# Reworking a minibinder for PhoB

A tyrosine sits on a helix of PhoB, an OmpR-family phosphate regulon response regulator from Mucilaginibacter, in a site that mixes hydrophobic and acidic side chains. A 79-residue minibinder faces this site with its helices 1 and 4. Every structure and binding outcome here is computed, and none is measured.

Target sequence: MPAHDHKILIVDDDPDILELLTYILAAEGYQVVSSTNGKETDSLHEILPDLVLLDLRMNGAAQAGAKICLKLKTQANTKSLPVILISAEPDIESIAKYCYADDYISKPFNIHDFLSKVRTNLYDRKSNGGTP

Starting binder: SMTKEELKEFFKKSLELLGYAEEADKVADKLVEIVENNTLEEITLELVKEKIKGMKVEDLEEVVIVLEAFAYRKKKESQ

The predicted pose of the binder on its target:
């Protein structure tokens, strides 16, 4: 299910994980922009991603991703942008609700479930292009 | 270029992310062996299946994807 017109921003401080996820998403046909520190979330008007995958923990800060997510969801120009949190934390569901994330993915995950969540947040949120 | 230790760490972290933490160290050793003894073009699903035969890996295609991610990274480094 390639989606050549969709761009995904991935935020994770581990460059090896970024490389793996970039390949997985690129192989599905997505355009991918990666960020090790979330700085790219300050340039969304230039990047124009259709979805943000946001790791909860960055550079030793346990909930840095939650702060970024909350910021994006409380600003008028970015609140409609889908944000999926990714985390190994057992309370990820509660954190996602608190920061208004559109979805969350618990680590570890299988690739099919990961891609299914990405697809759902890109396509089903738009009233599923089959019956607008 | 990645050292052998860095390569194993990439495979191990990738496998752990995908849910193979118990087998990740052993599978990562085999993946290092595969990439050290074969060109990227020689690596097939059948070769990977043989090298990790008997290990508790529920989705062998995910292991192949980890190898493909390495190949993708390596190709970018050569450019």
């Amino acid at each position: 299910m390639p989606a050549h017109d969709h761009k995904i921003l991935i935020v994770d401080d581990d460059p090896d994980i970024l490389e793996l996820l970039t390949y997985i998403l690129a192989a599905e046909g997505y355009q991918v922009v990666s960020s090790t520190n979330g700085k790219e979330t300050d340039s969304l008007h230039e990047i124009l991603p259709d979805l943000v995958l946001l790791d909860l923990r960055m550079n030793g800060a346990a909930q840095a991703g939650a702060k970024i997510c909350l910021k994006l969801k409380t600003q008028a120009n970015t609140k409609s942008l889908p944000v999926i949190l990714i985390s190994a934390e057992p309370d990820i569901e509660s954190i996602a609700k608190y920061c208004y994330a559109d979805d969350y993915i618990s680590k570890p995950f299988n690739i099919h479930d990961f891609l299914s969540k990405v697809r759902t947040n890109l396509y089903d949120r738009k009233s599923n292009g089959g019956t607008p | 270029s990645m050292t052998k230790e860095e390569l194993k760490e990439f495979f191990k972290k990738s496998l752990e992310l995908l849910g193979y933490a118990e087998e990740a160290d052993k599978v990562a050793d085999k993946l290092v062996e595969i990439v050290e003894n074969n060109t990227l073009e020689e690596i097939t699903l059948e070769l990977v299946k043989e090298k990790i035969k008997g290990m508790k890996v529920e989705d062998l295609e995910e292991v192949v994807i980890v190898l493909e991610a390495f190949a993708y990274r390596k190709k970018k480094e050569s450019q």

That tyrosine is target Y23. Below, residues belong to the binder unless marked as the target's.

## Round 1: E68K

Q: E68, in helix 4, hydrogen-bonds to target Y23 and packs against it. What does E68K do to predicted affinity?

A: It raises it, and this design becomes the running best. Lysine keeps the packing without the hydrogen bond. Its positive charge may suit the acidic site better.

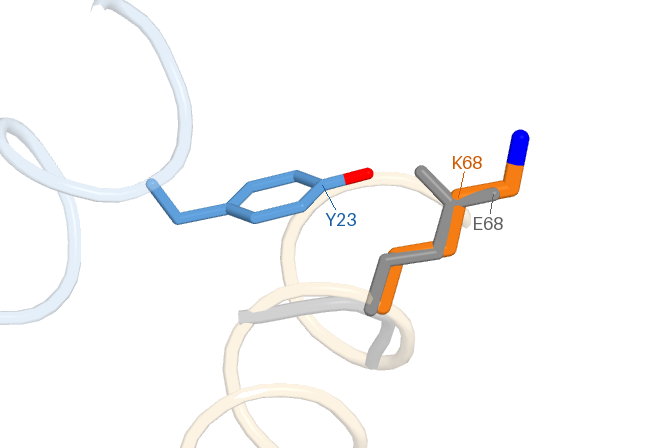
E68K beside target Y23, with the old side chain gray, the new one orange and target residues blue. Each close-up shows one of several predicted models, with close polar atoms joined by dashes; some don't hold up in repeat predictions, and the text doesn't count them.

## Round 2: F10M

Q: F10, in helix 1, rests against target D16. What is F10M likely to do to binding?

A: Likely diminish it greatly, so F10 stays. No reliable pose emerges. Flexible methionine may be a poor replacement for a broad, rigid ring.

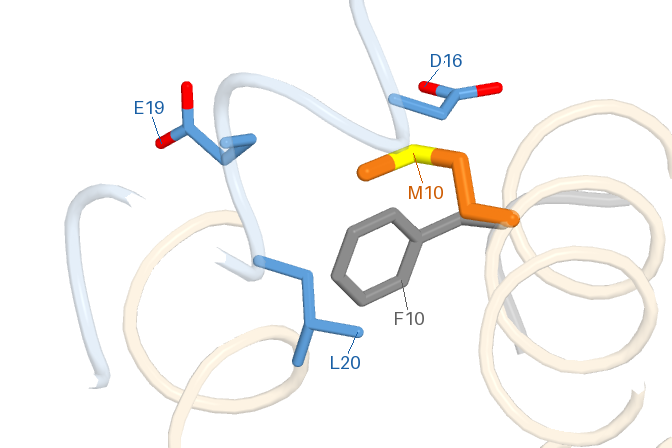
F10M overlaid on the earlier pose, near target D16, E19 and L20.

## Round 3: A69F

Q: A69, in helix 4, lies against target L20 and Y23. Is A69F likely to hurt the interaction?

A: Yes, the predicted damage is large, and A69 remains. The ring also reaches target E19, and R73 gains a salt bridge there, but K13, S14 and I65 lose contacts. The added bulk probably wedges the surfaces apart.

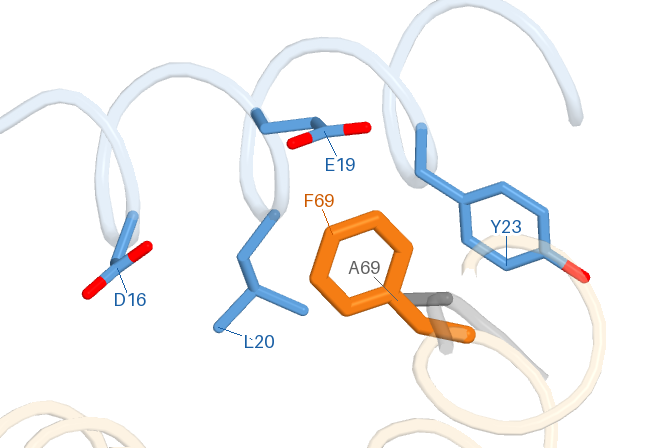
A69F among target D16, E19, L20 and Y23.

## Round 4: L17Y, E62I and K68I

Q: L17, in helix 1, touches target I17, K107 and F109, with a backbone-to-backbone hydrogen bond to the last. E62, in helix 4, touches target N110 and I111, hydrogen-bonding to the latter's backbone. K68 meets target Y23. With L17Y, E62I and K68I together, would predicted binding stay the same?

A: No, it would fall sharply, and all three are dropped. The complex cannot be placed confidently. Tyrosine may crowd leucine's niche, but no single substitution can be blamed.

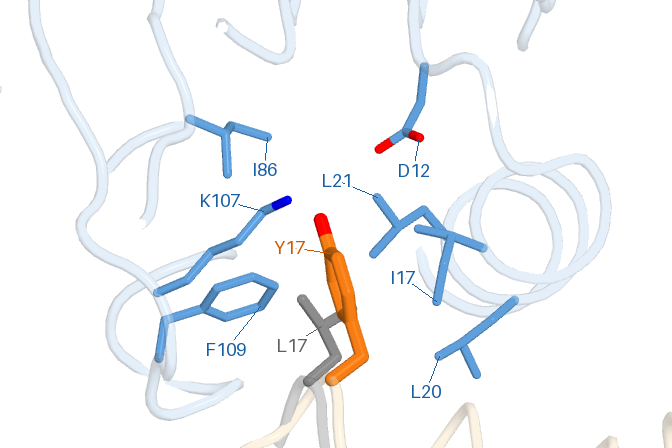
L17Y near target I17, L20, K107 and F109.

## Round 5: S14A, N37E and I65T

Q: S14, in helix 1, touches target L20. N37, in helix 2, has no lasting target contact. I65, in helix 4, meets target Y23, I24 and I111. Will S14A, N37E and I65T strengthen modelled binding?

A: Yes, and all three enter the running best. The contacts are unchanged, so they neither explain the gain nor assign it. Alanine may help by favoring the helix and offering a nonpolar surface to target L20.

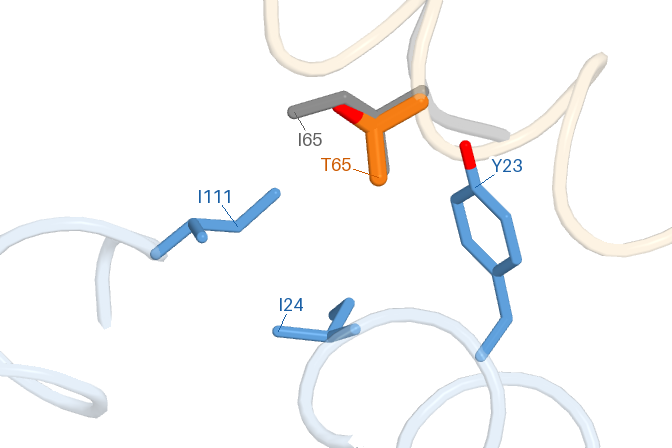
I65T beside target Y23, I24 and I111.

## Round 6: T65D

Q: T65 nestles against target Y23, I24 and I111. What does T65D do to predicted affinity?

A: It reduces it, so threonine stays. Aspartate loses touch with target I24. This hydrophobic patch probably accepts threonine, with its methyl group, more readily than a charge.

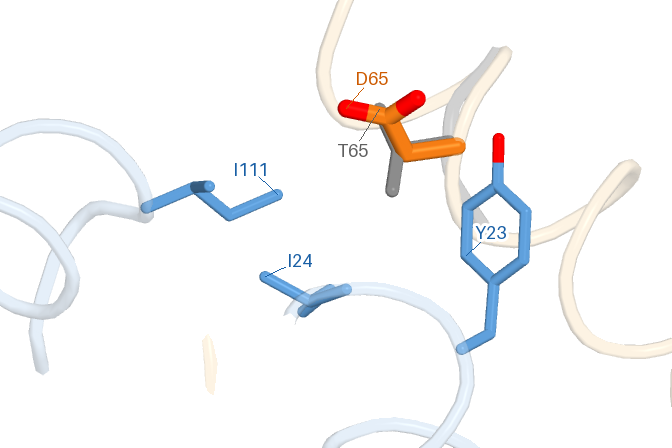
T65D beside target Y23, I24 and I111.

## Round 7: E62Q, V66H and K68E

Q: In helix 4, E62 contacts target N110 and I111, V66 grazes target L20, and K68 meets target Y23. What are E62Q, V66H and K68E likely to do to binding?

A: Likely diminish it severely, and none is kept. No dependable pose results. K68E undoes an earlier gain and histidine may crowd target L20, but their effects cannot be separated.

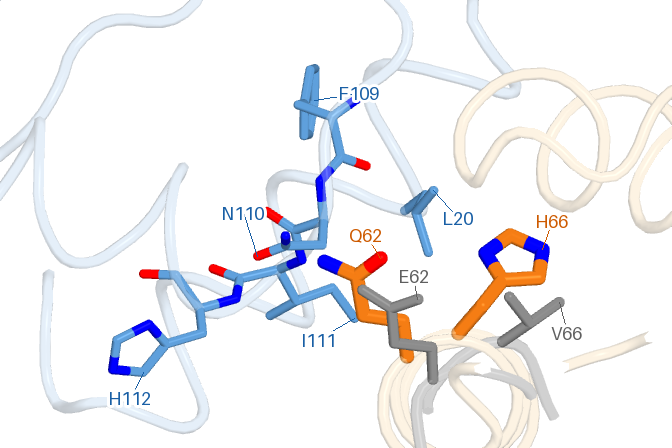
E62Q and V66H overlaid on the earlier pose, near target L20, N110 and I111.

## Round 8: L18N

Q: L18, in helix 1, leans on target I111. Is L18N likely to hurt the interaction?

A: Yes, badly in the prediction, so leucine remains. The binder has no convincing placement. A polar amide probably cannot replace leucine's hydrophobic packing.

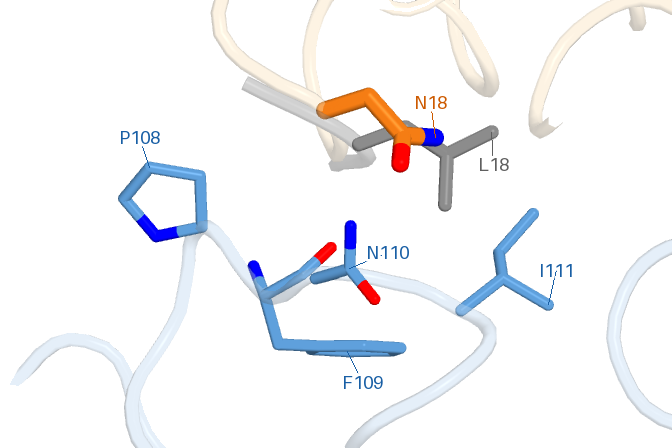
L18N near target P108, F109, N110 and I111.

## Round 9: R73E

Q: R73, in helix 4, lies against target E19. With R73E alone, would predicted binding stay the same?

A: No, it would drop steeply, and arginine stays. The binder shifts: E73 meets target Y23, F10 leaves target D16, and T65 loses target Y23 and I24. Repulsion from target D16 and E19 is a likely cause.

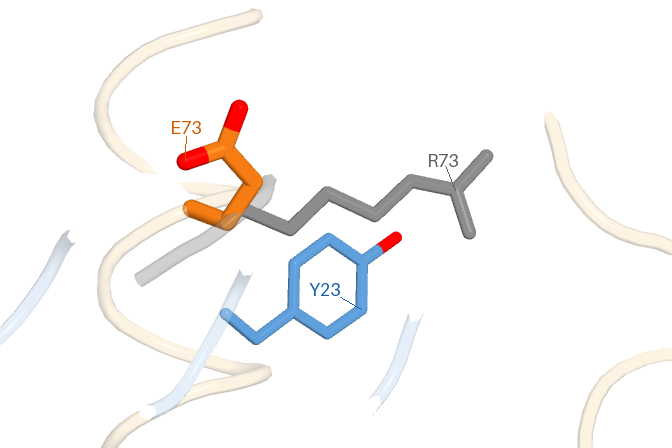
R73E near target Y23, with the old binder overlaid on the new pose.

## Round 10: L17I

Q: L17 fits against target I17, K107 and F109 and hydrogen-bonds to the F109 backbone. Will L17I strengthen modelled binding?

A: No, it weakens it greatly and is discarded. In a shifted pose, isoleucine touches target D16, I17, L20 and F109. The backbone hydrogen bond disappears, as does K13's salt bridge to target D14. Branching nearer the backbone probably spoils the fit.

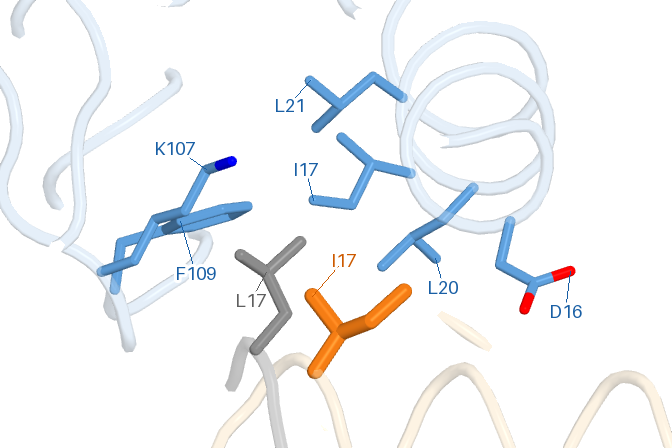
L17I among target D16, I17, L20, K107 and F109.

## Round 11: K13V

Q: K13, in helix 1, forms salt bridges with target D14 and D16. What does K13V do to predicted affinity?

A: It reduces it sharply, so lysine stays. Short, uncharged valine merely touches target D16, and losing both bridges likely explains the drop.

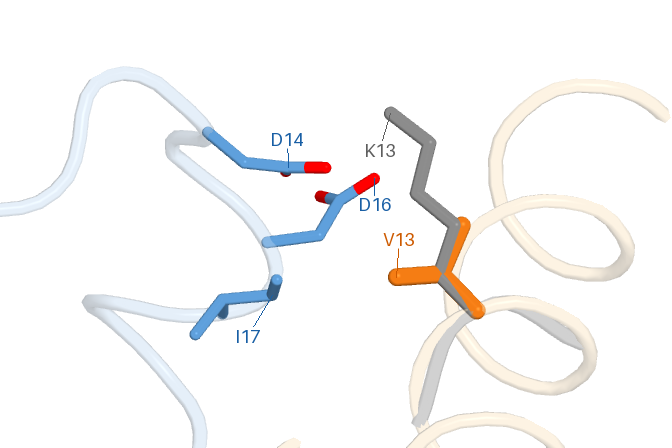
K13V beside target D14, D16 and I17.

## Round 12: F10H

Q: F10 still rests on target D16. What is F10H likely to do to binding?

A: Likely diminish it greatly, and F10 is retained. Histidine adds a hydrogen bond to target D16, but K13 loses packing with target D14, and A14 with target L20. Phenylalanine's larger, nonpolar ring may seat helix 1 better.

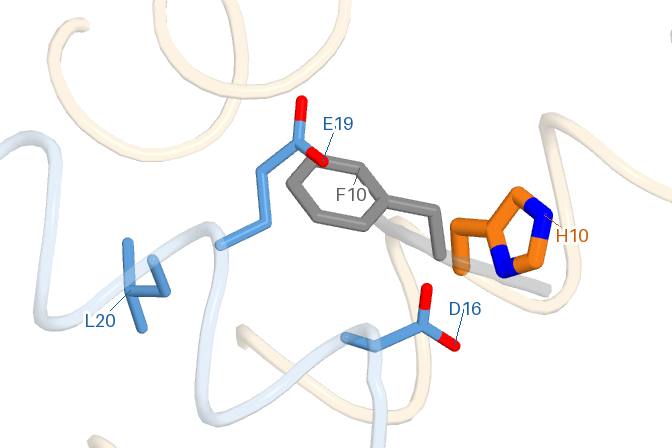
F10H near target D16, E19 and L20.

## Round 13: E62D

Q: E62 touches target N110 and I111 and hydrogen-bonds to the I111 backbone. Is E62D likely to hurt the interaction?

A: No, it should actually help, and it joins the running best. The shorter aspartate only brushes target I111 and lacks the hydrogen bond, so the contacts do not explain the improvement.

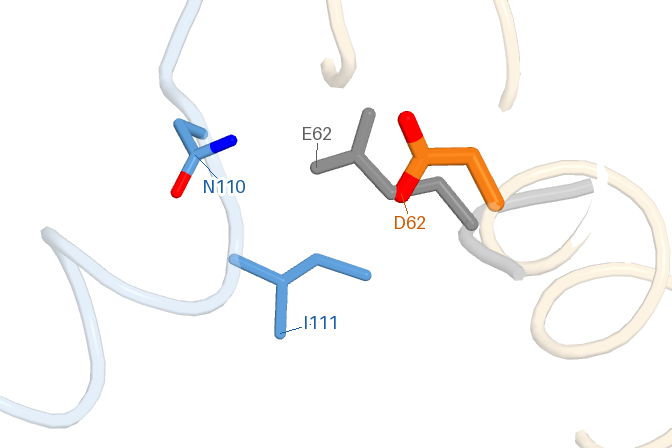
E62D near target N110 and I111.

## Round 14: F10M

Q: F10 contacts target D16 in the updated design too. If F10M were the only difference, would predicted binding stay the same?

A: No, it would decrease, so F10 stays. Methionine now holds the contact, but A14 and Y72 lose packing and K76 loses its salt bridge to target E19, despite gains elsewhere. Again, the ring's shape seems to matter.

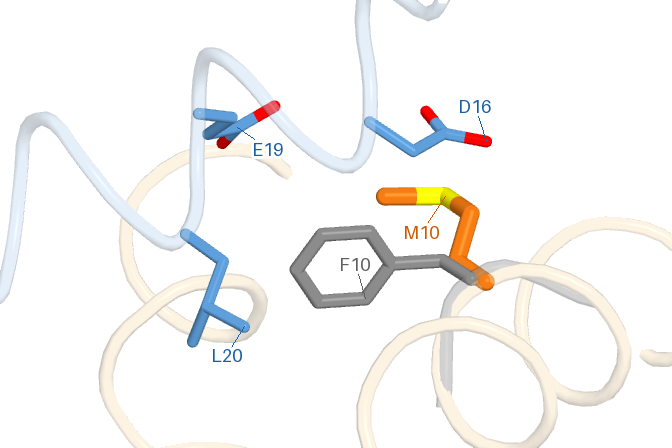
F10M beside target D16, E19 and L20.

## Round 15: A69F

Q: A69 still sits against target L20 and Y23. Will A69F strengthen modelled binding in this background?

A: No, it weakens it markedly and is set aside. Phenylalanine again reaches target E19, while A14, L18 and T65 lose hydrophobic contacts. The space appears too tight for a ring.

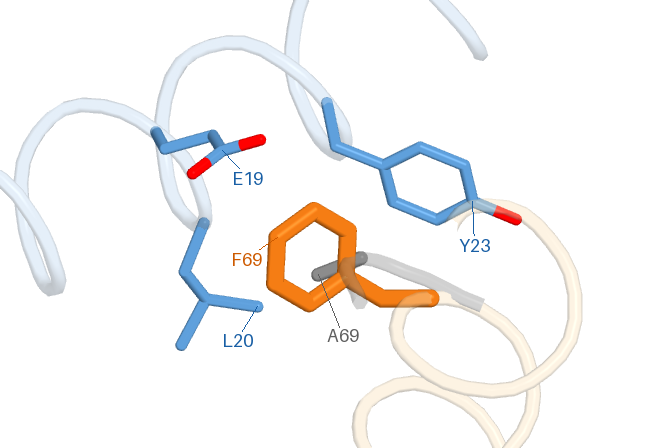
A69F against target E19, L20 and Y23.

## Round 16: E9Y

Q: E9, in helix 1, makes no consistent target contact. What does E9Y do to predicted affinity?

A: It reduces it greatly, so glutamate remains. Tyrosine packs against target D16 and hydrogen-bonds to it, while K13 loses its salt bridge there. The new contact may displace a more valuable one.

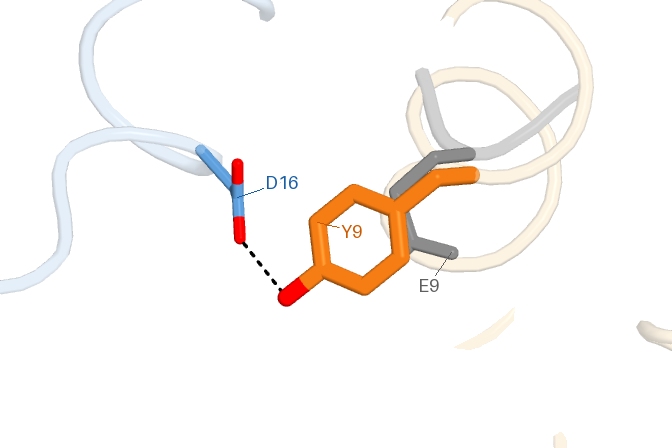
E9Y near target D16, with the old binder overlaid on the new pose.

## Round 17: Y72R

Q: Y72, in helix 4, covers target Y23 and A26. What is Y72R likely to do to binding?

A: Likely diminish it sharply, and tyrosine stays. Arginine keeps target Y23 but misses A26. A flat aromatic ring probably covers this surface better than a flexible, charged chain.

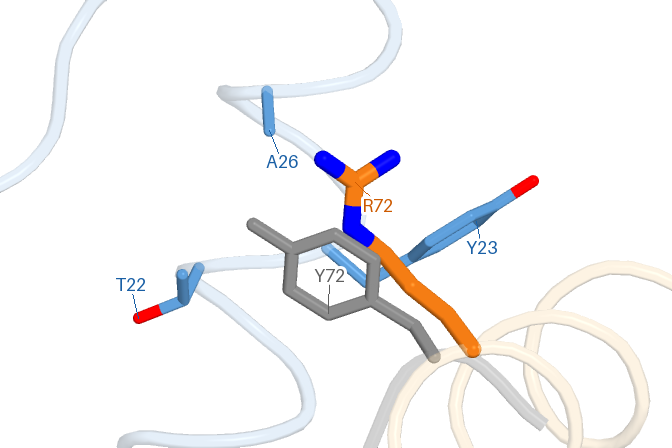
Y72R near target T22, Y23 and A26.

## Round 18: K13Y

Q: K13 pairs with target D14 and D16. Is K13Y likely to hurt the interaction?

A: Yes, the expected loss is large, and K13 stays. No trustworthy pose is found. Like valine, tyrosine lacks the positive charge these aspartates appear to require.

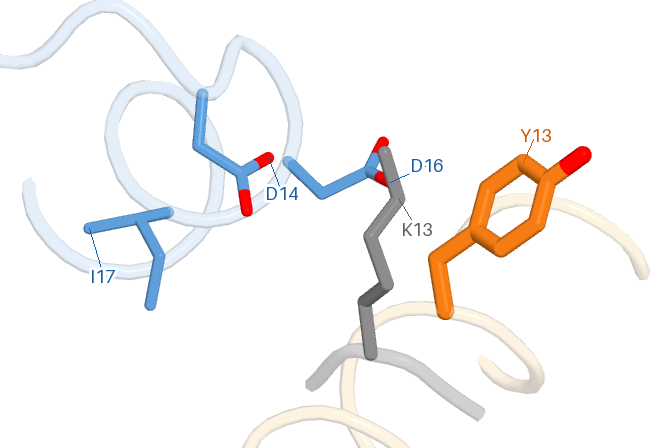
K13Y near target D14, D16 and I17.

## Round 19: E16K

Q: E16, in helix 1, skims target P108. With E16K alone, would predicted binding stay the same?

A: No, it would fall steeply, and glutamate is kept. Lysine skims the same proline, while distant K76 loses its salt bridge to target E19. The local contacts do not account for so large a drop.

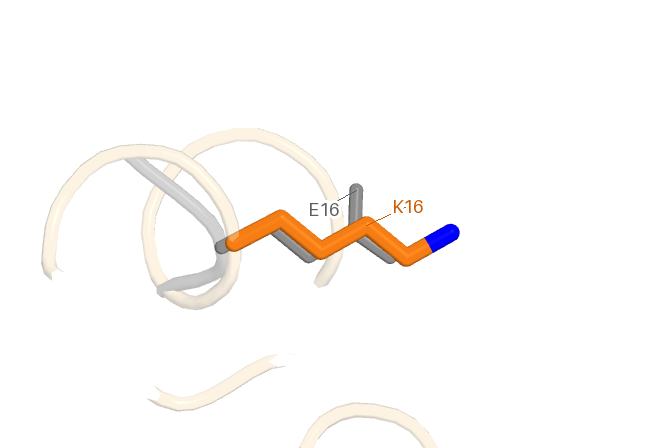
Close-up of E16K, with no target residue near enough to draw.

## What the target wants

The best design comes from round 13 and carries S14A, N37E, E62D, I65T and E68K. Its interface is modelled confidently, and its predicted binding is far better than the start's.

Final binder: SMTKEELKEFFKKALELLGYAEEADKVADKLVEIVEENTLEEITLELVKEKIKGMKVEDLEDVVTVLKAFAYRKKKESQ

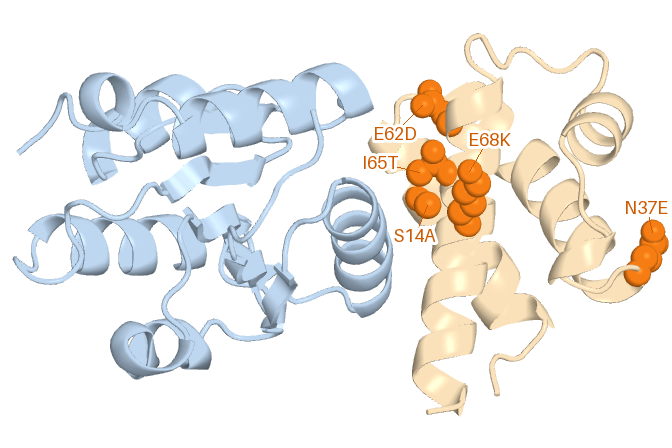
The final complex, with the target pale blue, the binder pale orange and substituted side chains as orange spheres.

The predictions favor positive side chains facing the target's acids: K13 at D14 and D16, and R73 at D16 and E19. K76 also pairs with target E19, though it is never varied. Against the target's loop and neighboring hydrophobic residues, they favor leucine at 17 and 18, with the backbone hydrogen bond to target F109 intact.

Around target L20 and Y23, the preferred arrangement is small A69, aromatic Y72, lysine at 68 and an uncharged residue at 65. A14 and T65 fit here, though their benefit is seen only together with N37E. Phenylalanine is favored at 10, and aspartate over glutamate at 62.

The predictions argue against bulk at 69, asparagine at 18, negative charge at 65 or 73, tyrosine at 9 and lysine at 16. A new hydrogen bond is no guarantee of predicted gain, especially when established contacts are lost alongside it.